Antibody Fv design against a gammaproteobacterial acyl carrier protein

A tryptophan, the only one in the target sequence, sat on a helix at the heart of the site, its broad indole ring flanked by small polar, hydrophobic and acidic residues. The target was an acyl carrier protein from Gammaproteobacteria, and the binder was an antibody Fv. Every structure and binding verdict here came from computation, not experiment.

Target sequence: MNDTTIIEQPTIEEIQTETKKLLAKRLSITESEVDLNKTFTGYGLDSIDAITLIGDLEDQYDIELPSTLLWDFNNINEMAEYVANNFKDLTL

Starting Fv: VH: QVQLVQSGAEVKKPGSSVKVSCKSSGGTFDDNGVSWVRQAPGQGLDWMGGIIPGIDLTAYAQKFQGRVTISADIFSNTAYMELNSLTSEDTAVYFCARILREPGSSSMDVWGQGTTVTVSS VL: QSALTQPPAVSGTPGQRVTISCSGSDSNIRLRGVNWYQQFPGTAPKLLIYSNNKRPSVVPDRFSGSKSGTSASLAISGLQSEDEAEYYCAAGDFRADTDVFGGGTQLTVL

The predicted pose of the binder on its target:
Amino acid sequence: MNDTTIIEQPTIEEIQTETKKLLAKRLSITESEVDLNKTFTGYGLDSIDAITLIGDLEDQYDIELPSTLLWDFNNINEMAEYVANNFKDLTL
Amino acid sequence: QVQLVQSGAEVKKPGSSVKVSCKSSGGTFDDNGVSWVRQAPGQGLDWMGGIIPGIDLTAYAQKFQGRVTISADIFSNTAYMELNSLTSEDTAVYFCARILREPGSSSMDVWGQGTTVTVSS
Amino acid sequence: QSALTQPPAVSGTPGQRVTISCSGSDSNIRLRGVNWYQQFPGTAPKLLIYSNNKRPSVVPDRFSGSKSGTSASLAISGLQSEDEAEYYCAAGDFRADTDVFGGGTQLTVL
Repeated sequence: MNDTTIIEQPTIEEIQTETKKLLAKRLSITESEVDLNKTFTGYGLDSIDAITLIGDLEDQYDIELPSTLLWDFNNINEMAEYVANNFKDLTL
Repeated sequence: QVQLVQSGAEVKKPGSSVKVSCKSSGGTFDDNGVSWVRQAPGQGLDWMGGIIPGIDLTAYAQKFQGRVTISADIFSNTAYMELNSLTSEDTAVYFCARILREPGSSSMDVWGQGTTVTVSS
Repeated sequence: QSALTQPPAVSGTPGQRVTISCSGSDSNIRLRGVNWYQQFPGTAPKLLIYSNNKRPSVVPDRFSGSKSGTSASLAISGLQSEDEAEYYCAAGDFRADTDVFGGGTQLTVL
């Protein structure tokens, strides 16, 4: 019986939803206007925005997302899937 | 077809700096990003850092932190690596490479020809 | 002092199968995709395998990659004399927050 989980593991959909909220806030648009399949440059984000977005996700889920991990993804949706699928191994 | 062409060989004195350029043709760095890797004579590959130019997002290996600056000019499709406070241990061939991304993985799929930097007194 | 450990040398005869191992850790190979590079003397490295087991279209299918736990392997079947080169594994590393390379493996074709 596995009872070692302290933090409830989020679903892919939950991480996608939270990422949409963070992006919509930074872009001053509605969540429904967010396309998680765009690249970082496709959103018009600068480096401060991108680092802040990643930091917000780290804080919200108590996970580690080193900056070179951002280079593994073509879009934010791929990052959300990776985080959900690997959540236990990313927790601090 | 993407090609990366680097600036020519450099001979430098200890304590000086070098700036190597890496120009892309047939594609842009804007979304892809570029890594810099060096190889000392007779030795293996040593990752220095990289940049995603469209958002000016950089990362540096800890061993080079504080000595290396990586930048890009999206209008000229050129990336740069500047290494300061050179010593003879910085004698190496310096490569740039385009980043290829898959979820959870990044690789270097197109490489420049390399730039030999020799540091001697 | 590579974060990824490779044997310094391997050898084989034409037509045989050889493997090159790459040993890492929970901070790299277990969570990040493994890449393999081939390098001939005096030339830039060439991407051979990416994302553990994917092959660029220009790379012959006798090259293959695999990963299990914290270890990865490059296999070369039907060994040819032109395969004599240096081979490097690589992956991202969470602890170092960098890409890391193995020390390289010199393949000799006898």

Numbering is sequential along each chain. Binder residues carry HC (heavy chain) or LC (light chain), and all others belong to the target.

In the starting model, HC W47, I52, A59, I99 and R101 surrounded that tryptophan, W71. HC D31 and I55 met T41, and LC D97 hydrogen-bonded to S67 and T68. LC R30 and LC R32 formed salt bridges with D89 and D72, respectively. A script chose the mutations, and each candidate was built on and compared with the running best, initially the starting Fv.

I'd call the first candidate, HC A59->Q/R101->I/P103->K/S106->A, a predicted loser for binding the target. HC A59 in CDR-H2 had touched W71. In CDR-H3, HC R101 had lain against W71 and D72, HC P103 against F73 and E78, and HC S106 had just grazed the site. The candidate could not be placed reliably, so its new contacts were unknown, but disturbing several neighbors of W71 at once was a plausible cost.

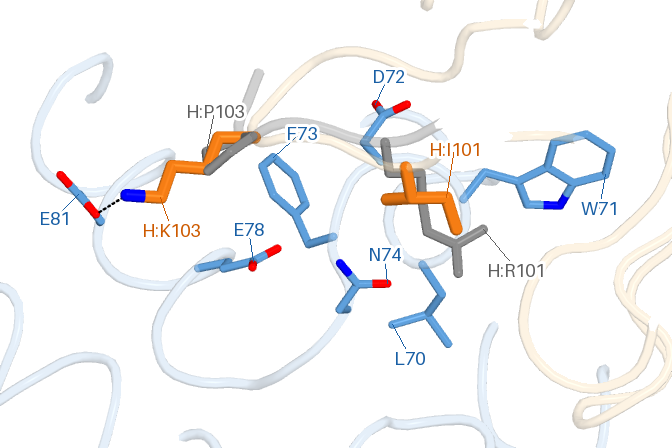
HC R101->I/P103->K near target W71, D72, F73 and E78, with old side chains in gray, new ones in orange and target residues in blue. Only one of the repeated predictions is pictured each time, with dashes for its possible hydrogen bonds; the text counts only contacts that most of the models share.

Per the model, HC P103->N/LC R32->N probably lowered affinity for the target. No dependable binding arrangement emerged. The proline's packing on F73 and E78 was given up, and a short, neutral asparagine in CDR-L1 could not reproduce the arginine's salt bridge to D72.

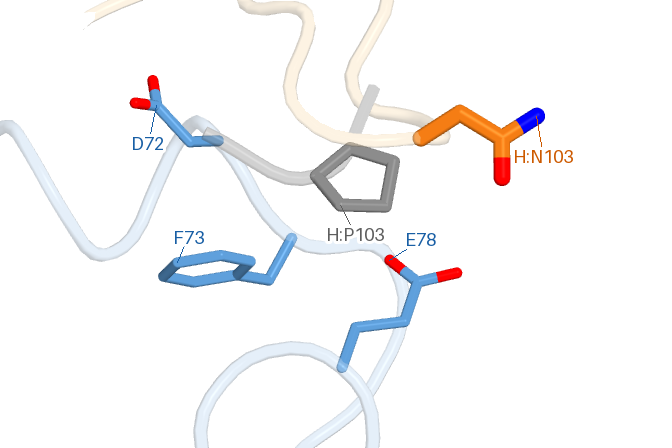
HC P103->N, laid onto the earlier design's pose, near target D72, F73 and E78.

HC G54->R/G104->S/LC R30->N/R32->Y appeared highly detrimental to predicted binding, and its placement was uncertain. The glycines had only brushed the target, HC G54 near T41 and L45, and HC G104 near D72, F73 and Y82. The likelier cause was removing both CDR-L1 arginines, which had paired with D89 and D72 on this acidic protein.

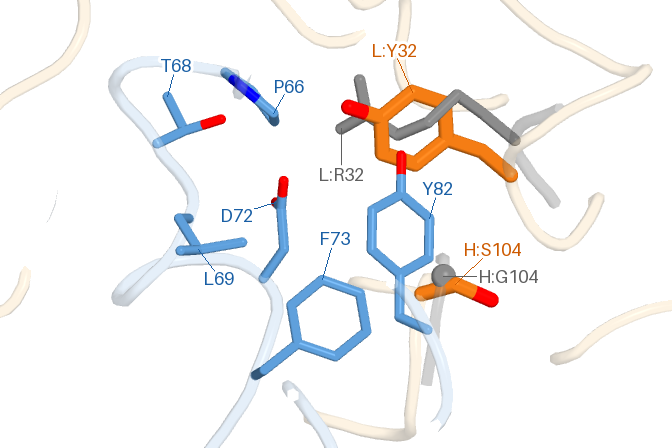
LC R32->Y/HC G104->S near target L69, D72, F73 and Y82.

With HC I52->M/E102->H/G104->F/LC D97->Y in place, the target was predicted to be engaged worse than by the running best. HC I52 had rested on W71, while HC E102 and G104 were marginal to the interface. In CDR-L3, a bulky tyrosine may have been unable to keep the aspartate's hydrogen bonds to S67 and T68, though there was no trustworthy structure to check.

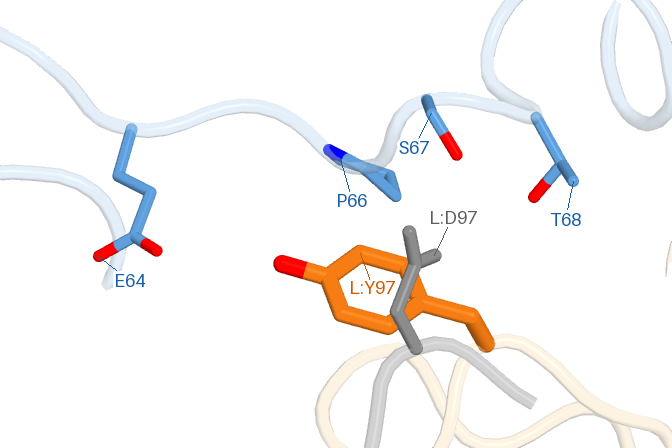
LC D97->Y near target P66, S67 and T68.

HC G50->R/G104->A may have left the binder about as potent as the running best, by the model's estimate. HC position 50 traded a faint contact with W71 for one with T68, and the methyl of HC A104 reached Y82. HC I55 and R101 gained contacts with W71, but HC D31 and I55 let go of T41, and the latter also of F40. Gains and losses seemed to cancel, and neither mutation was kept.

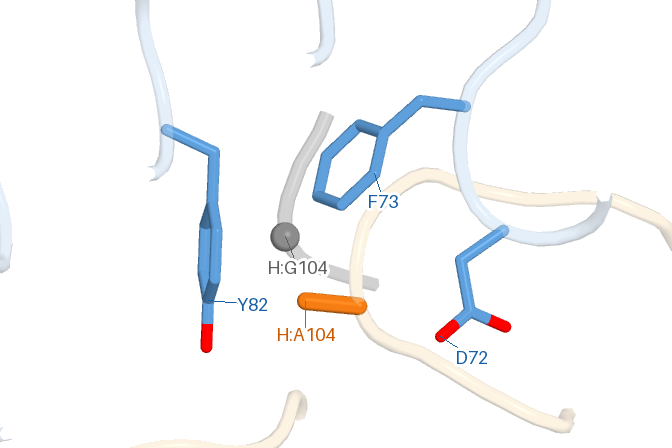
HC G104->A near target D72, F73 and Y82.

The HC G54->N/S105->D mutations compromised predicted affinity and left the binding geometry unresolved. HC S105 had hydrogen-bonded through its backbone to D72, so an aspartate there may have brought like charges together. Replacing HC G54 could also have restricted the shape of CDR-H2.

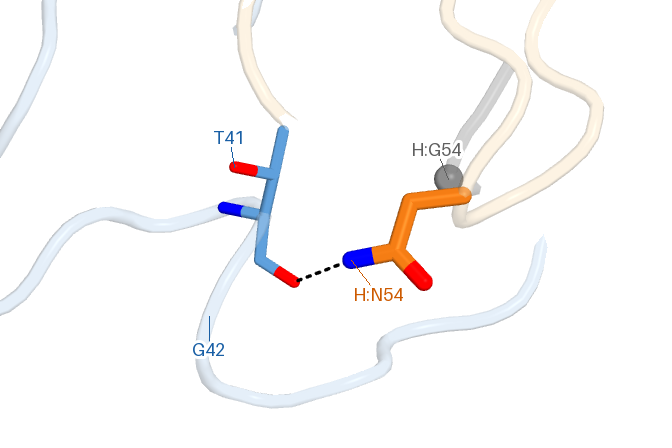
HC G54->N near target T41 and G42.

I'd call LC F94->Y/T98->G a loser for binding in the prediction, which settled on no clear complex. LC F94 had packed against P66 and L90, a nonpolar patch that may not have welcomed a hydroxyl. LC T98 had no consistent target contact, but glycine could have loosened CDR-L3.

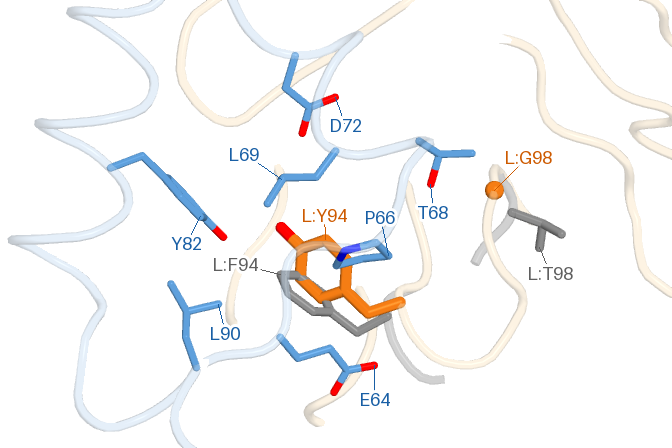
LC F94->Y/T98->G, laid onto the earlier design's pose, near target P66, T68, L69 and L90.

According to the model, HC D56->G/LC R30->G/R32->Q/T98->A probably lowered affinity. HC D56 had only skimmed S47, and LC T98 had no stable partner. Although the candidate could not be positioned with confidence, the charges facing D89 and D72 were again gone, and even the long, polar glutamine could not form a salt bridge. The starting Fv remained the running best.

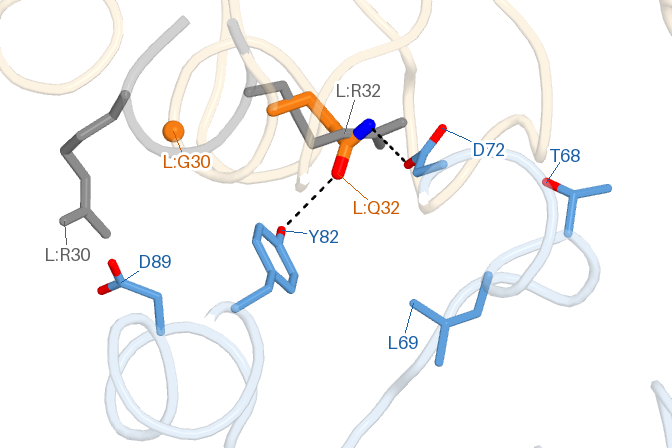
LC R32->Q/R30->G near target T68, D72 and D89.

HC D30->Y/LC D99->F appeared strongly beneficial to predicted binding. In CDR-H1, HC Y30 packed on T41, which the aspartate had hardly reached. In CDR-L3, LC F99 settled against T68 and W71, where the aspartate had made no lasting contact. Both swaps added aromatic surface and removed negative charge facing an acidic target, so either could have driven the gain. This candidate became the running best.

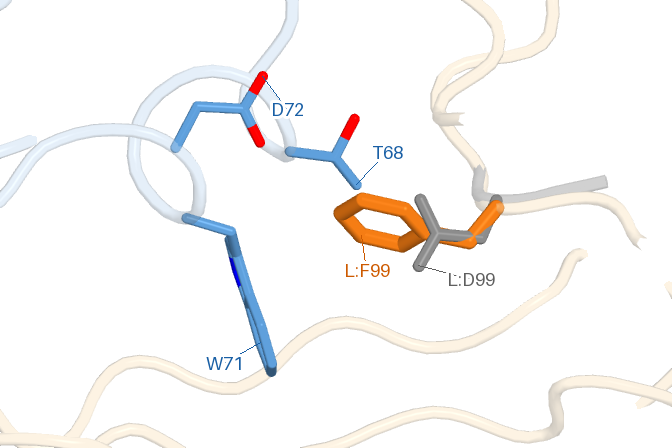
LC D99->F near target T68, W71 and D72.

With HC S105->G/LC D97->F in place, modelled engagement was far worse than for the running best, and no convincing complex formed. HC S105 had been only lightly touching D72 by this point. LC D97, however, had packed on P66 and T68 and hydrogen-bonded to the side chains and backbone of S67 and T68. A phenyl ring could not supply those bonds, making it the likelier culprit.

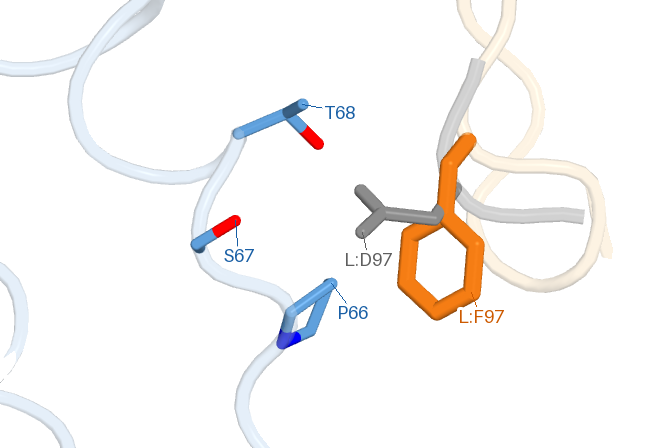
LC D97->F near target P66, S67 and T68.

LC D97->N/F99->L rendered the binder far less potent than the running best in the prediction. LC N97 kept P66 and a hydrogen bond to S67, but lost T68 and the bonds to the target backbone. LC L99 did not hold the phenylalanine's contacts with T68 and W71. LC R32 also lost its bond to the T68 backbone, and new CDR-H2 contacts with D46, S47 and L70 did not compensate. These conservative swaps suggested that the carboxylate, the ring or both mattered.

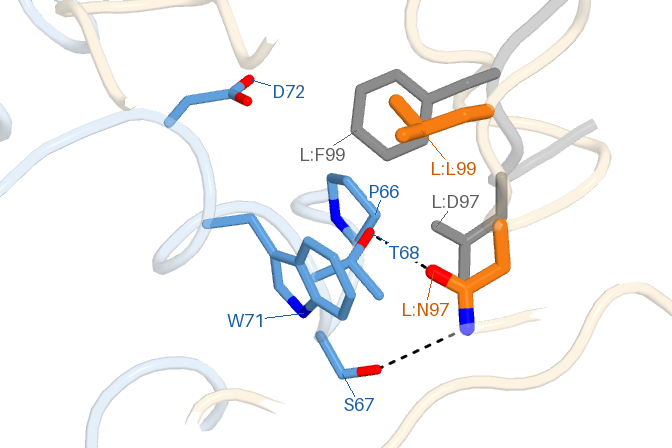
LC D97->N/F99->L near target P66, S67, T68 and W71.

The HC G33->I/LC F94->M mutations boosted predicted affinity. HC I33 put a branched hydrophobic side chain from CDR-H1 against W71, where glycine had offered nothing steady, although HC I52 lost touch with that ring. The flexible LC M94 kept P66 and reached L69, giving up E64 and L90. HC R101 also gained a backbone hydrogen bond to N74. Better nonpolar fit at either site could have explained the gain, and both mutations were carried forward.

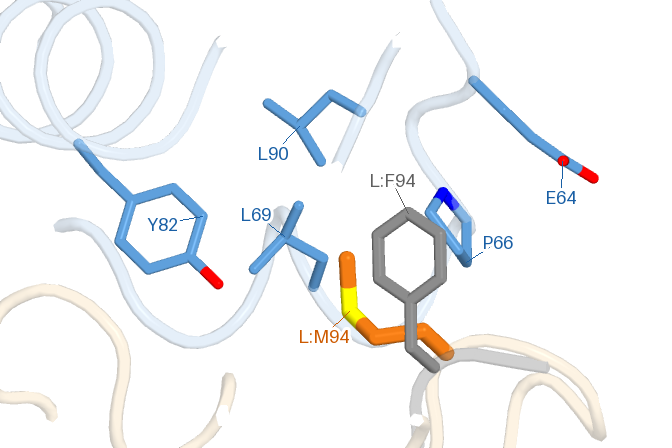
LC F94->M near target E64, P66, L69 and L90.

I'd call HC G104->Y/S105->N a heavy loser for predicted binding. HC Y104 packed on F73, E81 and Y82 and hydrogen-bonded to the Y82 backbone, far more than glycine had done. But HC N105 had no steady contact, the backbone bonds from HC positions 105 and 106 to D72 vanished, and HC R101 lost D72 and N74. CDR-H3 seemed to have gained its new contacts at the expense of its hold on D72.

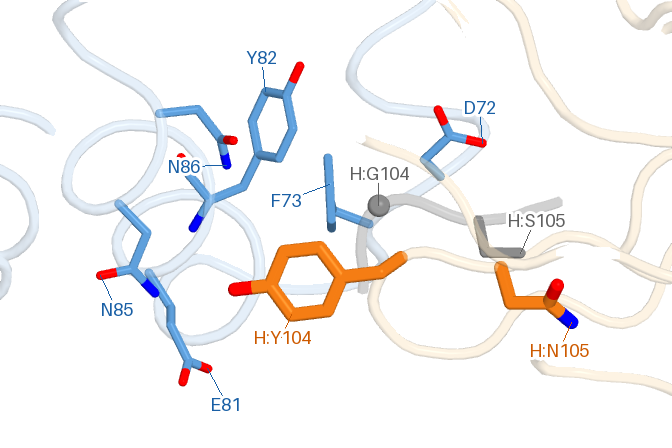
HC G104->Y/S105->N near target D72, F73, E81 and Y82.

Per the model, HC G104->Y/LC T98->A probably left affinity about unchanged. This time HC Y104 lay on F73 and E81 and hydrogen-bonded to E81, while LC A98 grazed T68 as the threonine had. HC S106 gained a bond to the D72 backbone and LC F99 regained W71, but HC R101 slipped off D72 and LC D97 lost a bond to S67. The running best was retained.

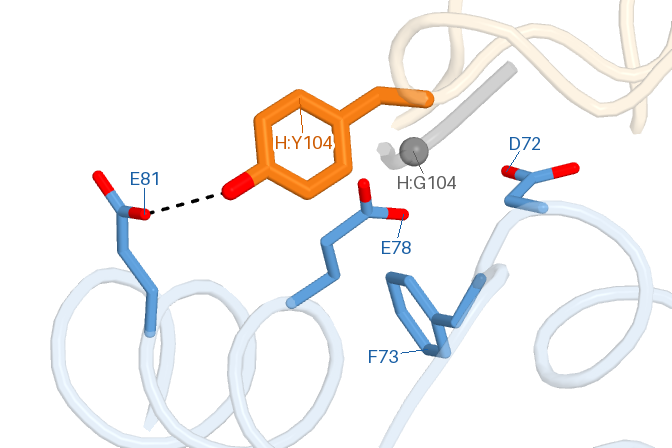
HC G104->Y, with the old binder laid onto the new pose, near target F73, E78 and E81.

HC P103->E/G104->Y/S105->N/LC T98->A appeared beneficial to computed binding. HC E103 gave up the proline's contacts with F73 and E78, and HC Y104 covered both, also packing on and hydrogen-bonding to E81. HC N105 made a backbone-to-backbone bond with D72. LC A98 stayed peripheral, and the surrounding shifts resembled the previous candidate's. Since the glutamate had no regular partner, removing proline may have let the loop seat the tyrosine while holding D72, though that mutation was never tested alone. All four joined the running best.

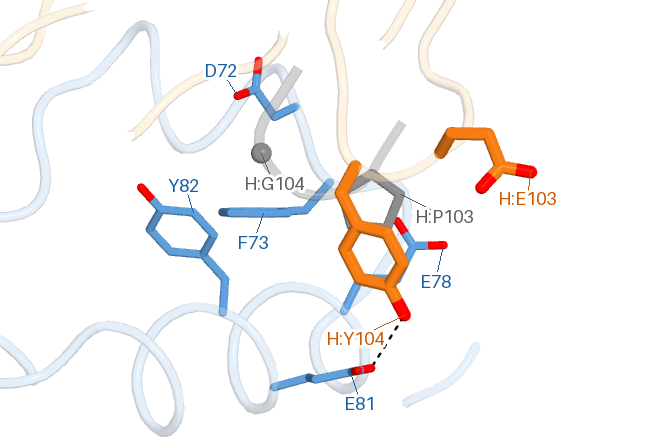
HC G104->Y/P103->E near target D72, F73, E78 and E81.

With LC L31->F/R32->E in place, the target was expected to be engaged far worse than by the running best. LC L31 had packed on D89 and bonded through its backbone to Y82. LC R32 had combined its D72 salt bridge with packing on L69 and a bond to the T68 backbone. No reliable placement was found, but glutamate would likely have repelled D72, and phenylalanine may have crowded the leucine's space.

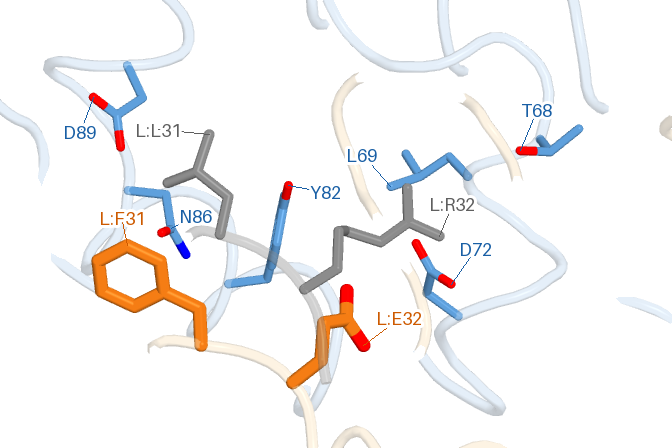
LC R32->E/L31->F near target T68, D72, Y82 and D89.

HC I52->Y/N105->R/LC L31->K/F99->A may have made the binder far less potent than the running best, according to a prediction that yielded no clear geometry. Every replaced residue had been in contact: HC I52 with W71, HC N105 with D72, LC L31 with Y82 and D89, and LC F99 with T68 and W71. Enlarging one neighbor of W71 and truncating another plausibly spoiled its pocket, and a lysine near D89 did not rescue the set.

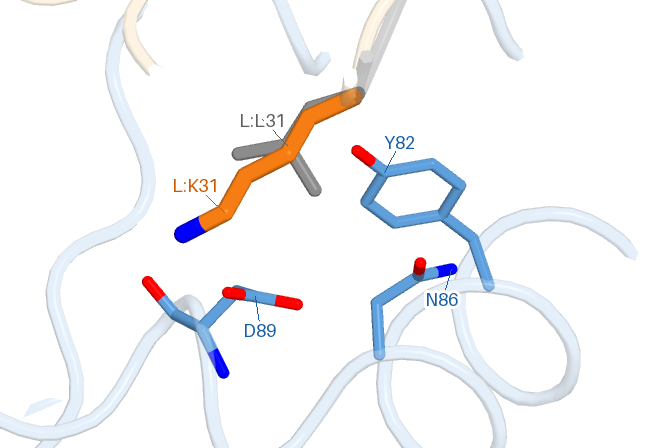
LC L31->K, laid onto the earlier design's pose, near target Y82, N86 and D89.

The overall best design carried HC D30->Y/G33->I/P103->E/G104->Y/S105->N/LC F94->M/T98->A/D99->F. It was predicted to bind far better than the starting Fv, with a confidently modelled interface.

Final Fv: VH: QVQLVQSGAEVKKPGSSVKVSCKSSGGTFYDNIVSWVRQAPGQGLDWMGGIIPGIDLTAYAQKFQGRVTISADIFSNTAYMELNSLTSEDTAVYFCARILREEYNSSMDVWGQGTTVTVSS VL: QSALTQPPAVSGTPGQRVTISCSGSDSNIRLRGVNWYQQFPGTAPKLLIYSNNKRPSVVPDRFSGSKSGTSASLAISGLQSEDEAEYYCAAGDMRADAFVFGGGTQLTVL

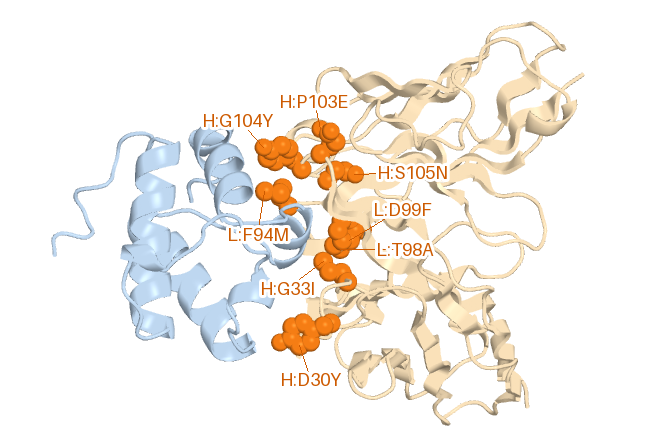
The whole final complex, with the target in pale blue, the binder in pale orange and side chains that differ from the start as orange spheres.

The predictions favored enclosing W71 with hydrophobic and aromatic surface from HC I33, W47, I52, A59 and R101 and LC F99. Around that core, the favored design had tyrosine at HC 30 against T41, methionine at LC 94 over P66 and L69, and leucine at LC 31 beside Y82 and D89. Tyrosine at HC 104, spanning F73, E78 and E81, was part of a gain only when HC P103 was also replaced and CDR-H3 kept its hydrogen bonds to D72.

On the polar side, the predictions favored arginines at LC 30 and LC 32 facing D89 and D72, and aspartate at LC 97 for S67 and T68. Every candidate replacing one of these fared worse, though always alongside other mutations. The changes to avoid, by the same predictions, were neutralizing or reversing those charges, shrinking LC F99, and adding bulk that pulled CDR-H3 away from D72.